User: The target is a short-chain dehydrogenase from Alphaproteobacteria.

Target sequence: MLAVNVRGTILMAREAARLFGEQGRIINIASELGYLGRQGASGYCATKGAILALTRSWARELAPRILVNAVAPGPVDTPLLNFAGMDAAQQALETHNPLRRIGRPEEVAEAVAFLASRHTNFITGQCISVDGGAAMH

Starting minibinder: MSRNEAIAKALVEILKKRSEEGEKFVVADDPEDVPDDLPPGTRLFFFMMSEEGAKKATAVLKRLAKNPKNKGLRVIIAALDDD

Advisor: Every structure and binding outcome here is computed, not measured.

User: What does R3L/F45V do to the binder?

Advisor: Predicted binding is essentially unchanged, so the start remains the incumbent. In helix 1, L3 still touches target V76 but gives up arginine's hydrogen bond to the target's A30 backbone, along with a like-charge approach to its K48. Those effects may offset each other. In strand 2, the smaller V45 no longer reaches target A116.

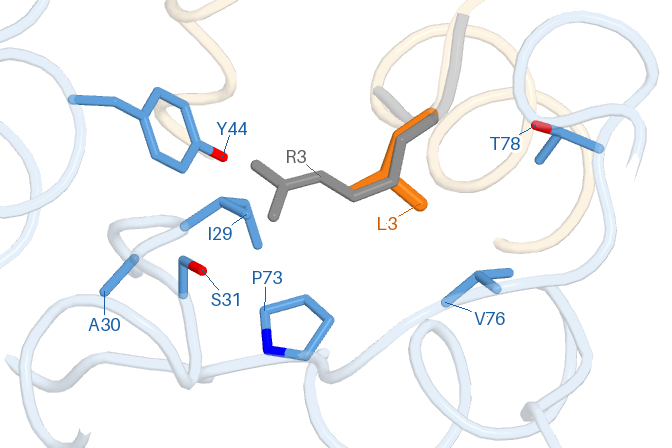
R3L near target A30, P73 and V76, with the old side chain gray, the new one orange and target residues blue. The close-ups each come from a single predicted structure, whose polar contacts are dashed; the text counts only contacts that most of the models share.

User: And I77A/A79F, in strand 3?

Advisor: The calculation has no real preference, and the incumbent stays. Residue 77 trades target A13, A16 and A17 for F20, while F79 adds contact with target T9 and N28. Both keep their backbone hydrogen bonds to the target's R25–I29 strand, which may explain the tolerance.

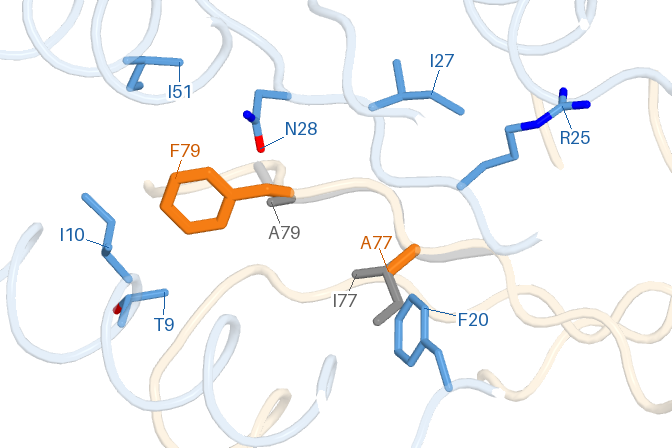
I77A/A79F with target T9, F20, I27 and N28.

User: What about L11H/E23D?

Advisor: This mutant is predicted to bind worse and is dropped. Binder L11, in helix 1, lies against target A109, V112 and A113; histidine shifts toward V108, and its polar ring probably suits this greasy patch less well. In a loop, D23 swaps a hydrogen bond to the target's R118 backbone for a salt bridge with that residue. Either edit could be responsible.

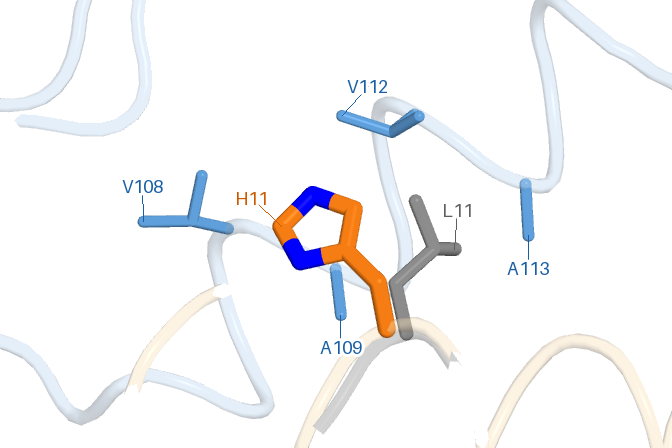
L11H with target V108, A109, V112 and A113.

User: How does G22N/R74Q fare?

Advisor: Predicted binding is about the same, leaving the incumbent in place. The binder's loop residue N22 only grazes target R118. In strand 3, Q74 loses arginine's hydrogen bond to target Q23 and rests against target E22, so that bond looks dispensable.

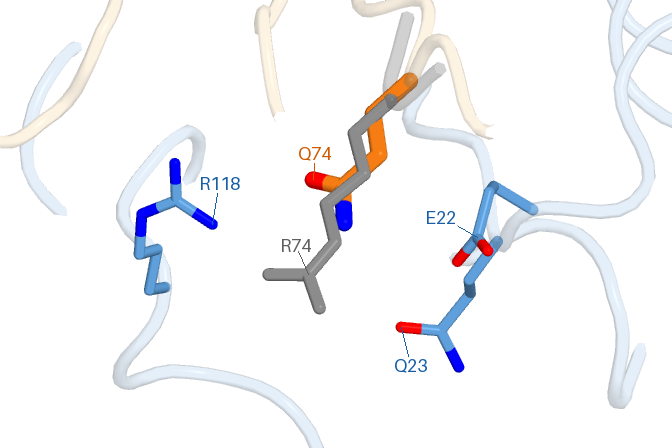
R74Q with target E22, Q23 and R118.

User: What happens with F45L/V75A?

Advisor: It underperforms in silico and is not kept. Binder L45 loses target A116. In strand 3, A75 keeps its backbone bond to target R25 but no longer reaches target F20. Since the F45V mutant also lost A116 without a net cost, V75A is the likelier cause, though it is not isolated.

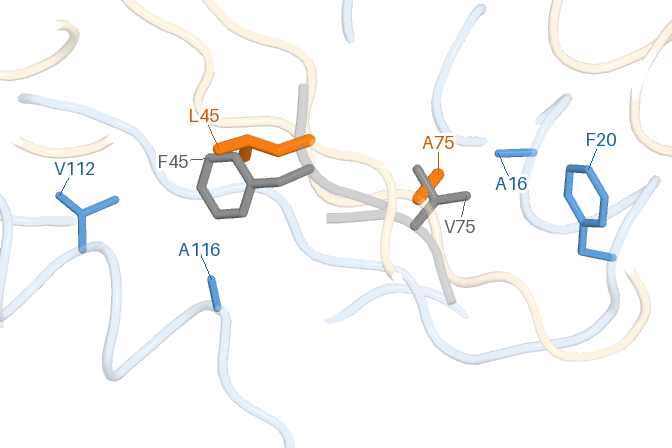
V75A/F45L with target A16, F20, V112 and A116.

User: And R43G/D83N?

Advisor: Predicted binding is improved, and this becomes the incumbent. Binder R43, in strand 2, lay against target R118 and near target R25, so glycine plausibly relieves repulsion among positive charges. At the binder's C-terminus, D83 only brushed target Y44, whereas N83 settles against it and makes backbone hydrogen bonds to target Y44 and K48. Either edit may supply the gain. In this model, binder R74 also lies by target A116 and R118.

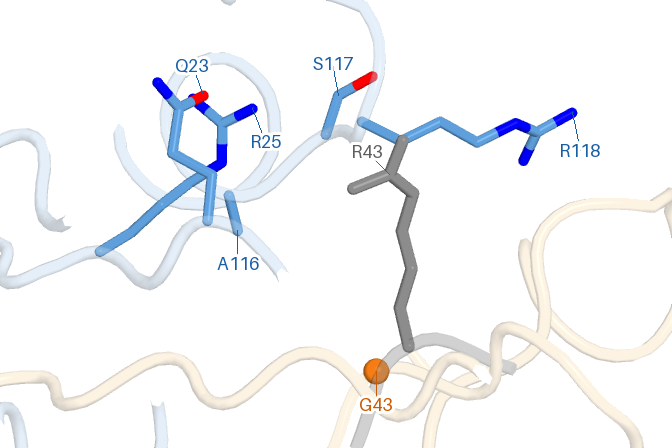
R43G with target R25, S117 and R118.

User: What does E23W/V75E do on that background?

Advisor: Predicted binding is far weaker, and the mutant is rejected. In the incumbent, binder E23 hydrogen-bonds to target S117 and the R118 backbone, while binder V75 touches target A16. The mutant cannot be placed reliably, so its contacts are unknown. A bulky ring at a polar site and a charge in a nonpolar one are both plausible liabilities.

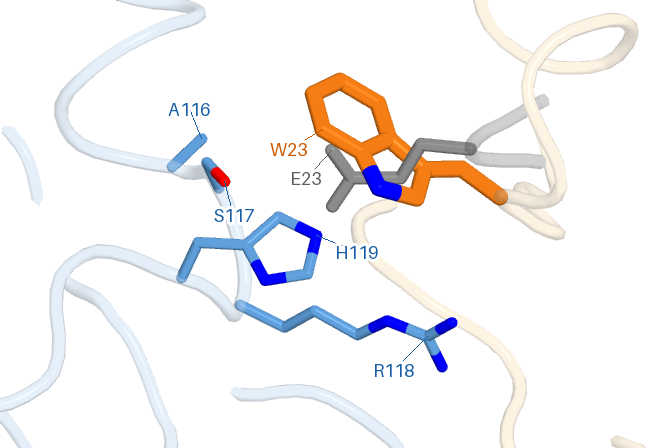
E23W with target A116, S117, R118 and H119.

User: How about R74W/D81M?

Advisor: The calculation strongly disfavors it, so the incumbent holds. Binder R74 hydrogen-bonded to the target's A116 backbone; tryptophan loses that bond and pairs its own backbone with target R25. In the binder's tail, M81 gives up a salt bridge to target K48 and touches target N5, T47 and I51. The whole binder shifts, suggesting that these larger nonpolar groups do not fit the earlier arrangement.

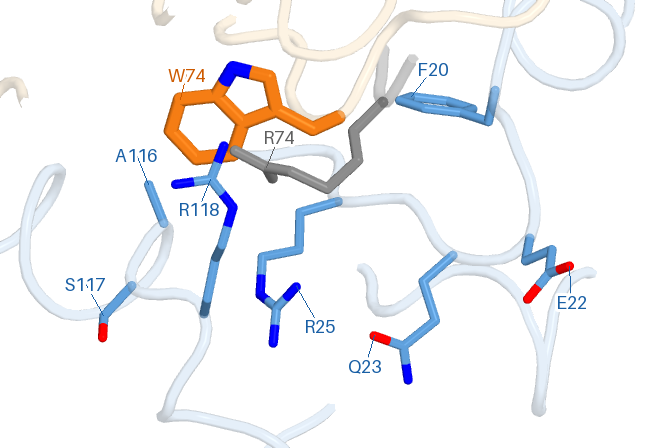
R74W with target R25, A116 and R118.

User: And A10G/N83L?

Advisor: Predicted binding is reduced, and neither edit is kept. Binder A10, in helix 1, sat against target P105 and E106; glycine only skims target A109 and may also loosen the helix. Binder L83 abandons the hydrogen bonds to target Y44 and K48 for contact with target L2.

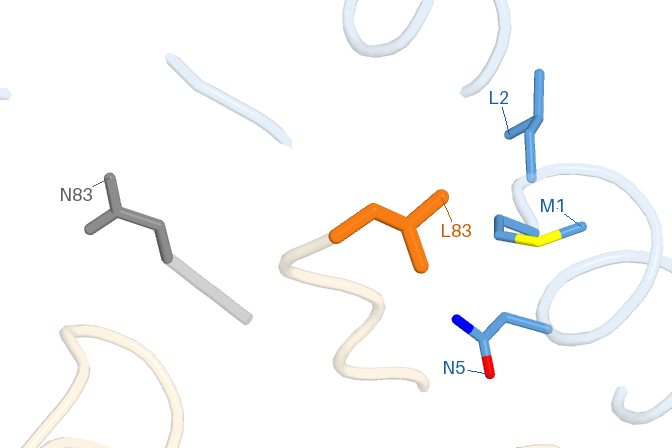
N83L with target M1, L2 and N5, the old binder overlaid on the new pose.

User: What comes of F46L/S50A?

Advisor: This mutant is predicted to bind worse, so it is set aside. Binder F46, in strand 2, touched target M12, which the shorter leucine misses. In the following loop, A50 loses the backbone hydrogen bond that serine made with target N5. Either loss could matter.

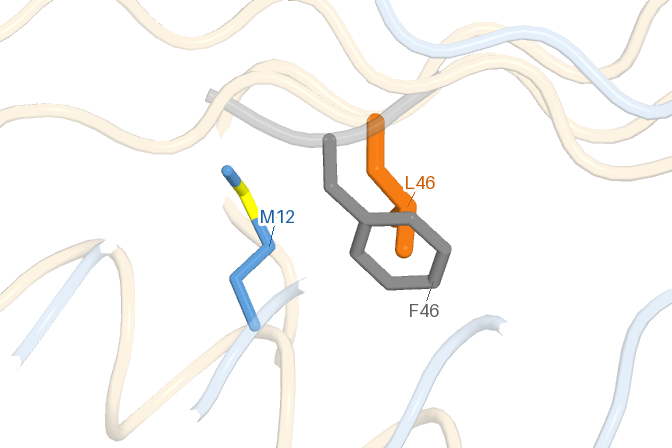
F46L with target M12.

User: What about R74D/I77M?

Advisor: It underperforms badly in silico, and the incumbent stays. Binder D74 gains a salt bridge to target R118 and a backbone bond to target R25, but loses the bond to target A116. Binder M77 leaves target T9, M12 and A13 for I27 and I29, and its backbone pairing disappears. Strand 3 seems to slip out of register, which the new charge pair does not make up for.

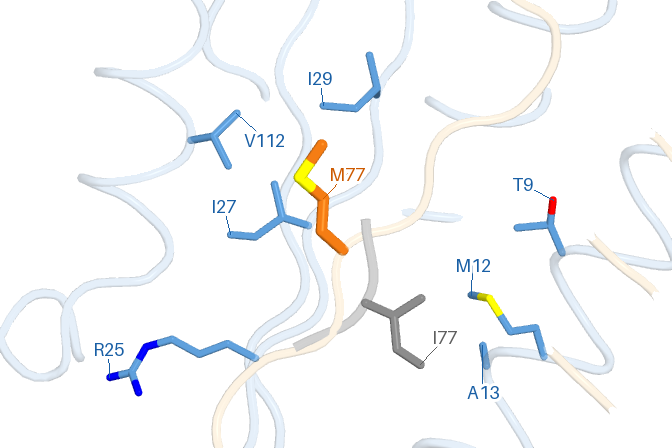
I77M with target T9, M12, A13, I27 and I29.

User: And L64E/A79K?

Advisor: Predicted binding is effectively unchanged, so nothing is carried forward. In helix 2, E64 touches target F20 as leucine did. Binder K79 keeps its backbone bonds to target I27 and I29 and extends to target T9 and W58, while binder D81 loses its salt bridge. As with phenylalanine, there appears to be room for a large residue at 79.

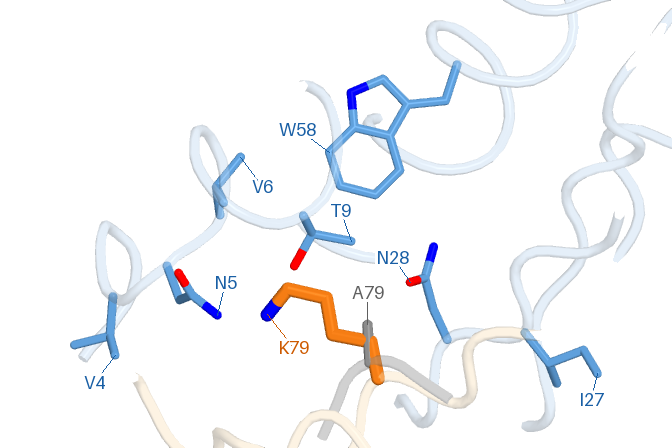
A79K with target T9, I27, N28 and W58.

User: How does E51P/R74P do?

Advisor: Predicted binding is much weaker, and the mutant is discarded. In helix 2, residue 51 moves from slight contact with target N5 and G8 to touching target V4. Binder P74 loses target A116 and R118 and only brushes target Q23. Proline lacks a backbone NH and may distort strand 3, though E51P could contribute too.

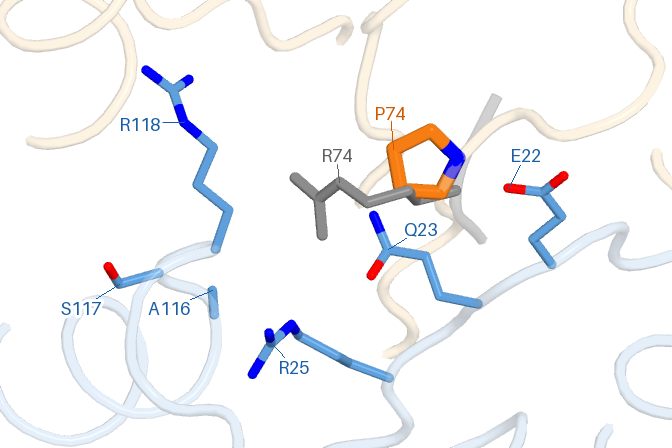
R74P with target Q23, A116 and R118.

User: What about E23I/A79V?

Advisor: It is heavily disfavored by the calculation and not adopted. Binder I23 touches target A116 but loses the hydrogen bonds to target S117 and R118. Binder V79 touches target I29 without the backbone pairing, and the binder shifts. Since larger residues fit at 79, losing E23 is a plausible cause, although valine's branching could also interfere.

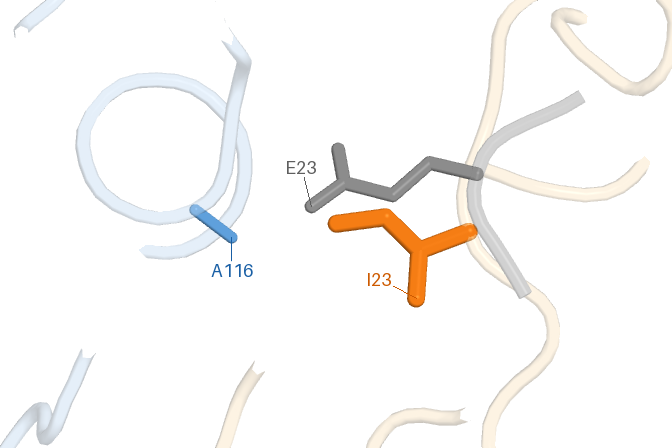
E23I with target A116, the old binder overlaid on the new pose.

User: And M48V/L73V?

Advisor: This mutant outperforms the incumbent in silico and replaces it. In strand 2, V48 keeps target M12 but lets go of target T9. Just before strand 3, V73 touches target F20 as leucine did. Binder T58 and K62 now reach target E15, so smaller side chains may let helix 2 settle differently, but the contacts do not clearly explain the gain.

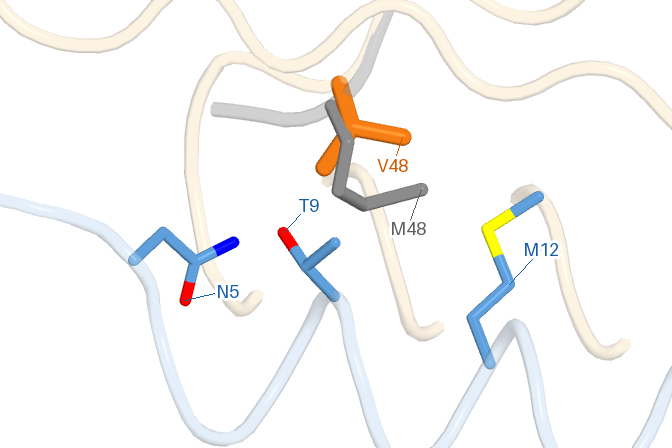
M48V with target N5, T9 and M12.

User: What does G43D/T58I do?

Advisor: Predicted binding is weaker, so the incumbent stands. Binder D43 forms a salt bridge with target R118, but binder E23 loses its hydrogen bonds to target S117 and R118, perhaps because the two acids compete. In helix 2, I58 leaves target E15 for L11 and M12. The edits' separate effects are unknown.

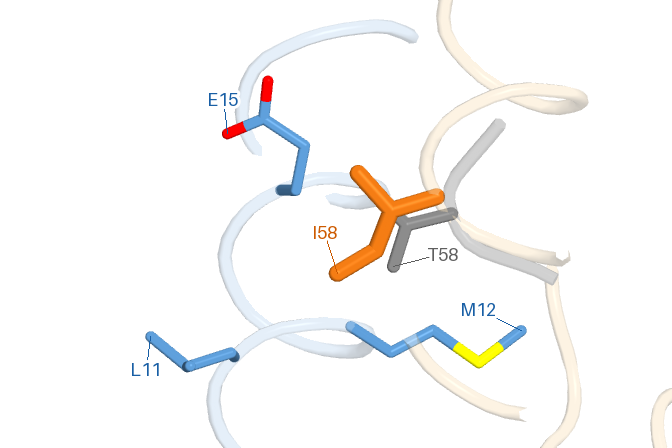
T58I with target L11, M12 and E15.

User: Which design is best overall, and what does this target want?

Advisor: The best carries R43G/M48V/L73V/D83N and is predicted to bind far better than the start, with a confidently modelled interface.

Final sequence: MSRNEAIAKALVEILKKRSEEGEKFVVADDPEDVPDDLPPGTGLFFFVMSEEGAKKATAVLKRLAKNPKNKGVRVIIAALDDN

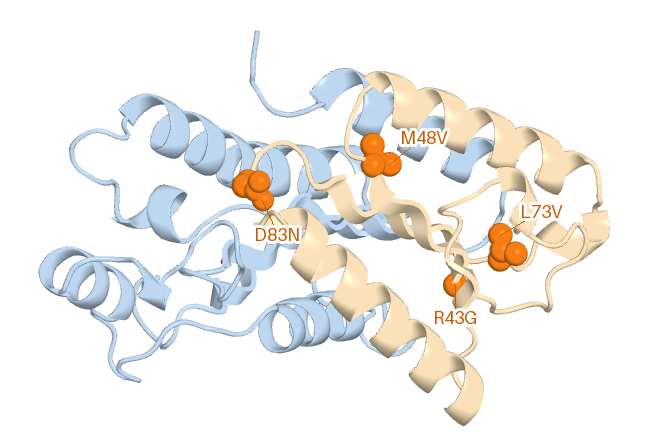
The final complex, with the target pale blue, the binder pale orange and changed side chains as orange spheres.

The predictions favor a binder strand that pairs in register with target R25, I27 and I29 through binder positions 75, 77 and 79. Around it, they favor nonpolar side chains: binder F46, V48, L61, V73 and V75 cover target M12, A16 and F20, while binder A10 and L11 meet the target's P105–A113 stretch. Position 79 tolerates alanine, phenylalanine or lysine.

At the edges, they favor hydrogen-bonding groups: binder E23 at target S117 and R118, binder R74 at the target's A116 backbone, and binder N83 at target Y44. At binder position 43, mutants with glycine fare better than those with either charge.

Because the edits come in pairs, individual preferences are inferences. With that caveat, the predictions argue against nonpolar replacements at binder 23; tryptophan, aspartate or proline at 74; alanine or glutamate at 75; and a polar ring at 11. No mutant that adds a salt bridge to target R118 improves predicted binding, and preserving the strand pairing and nearby hydrogen bonds appears to matter more.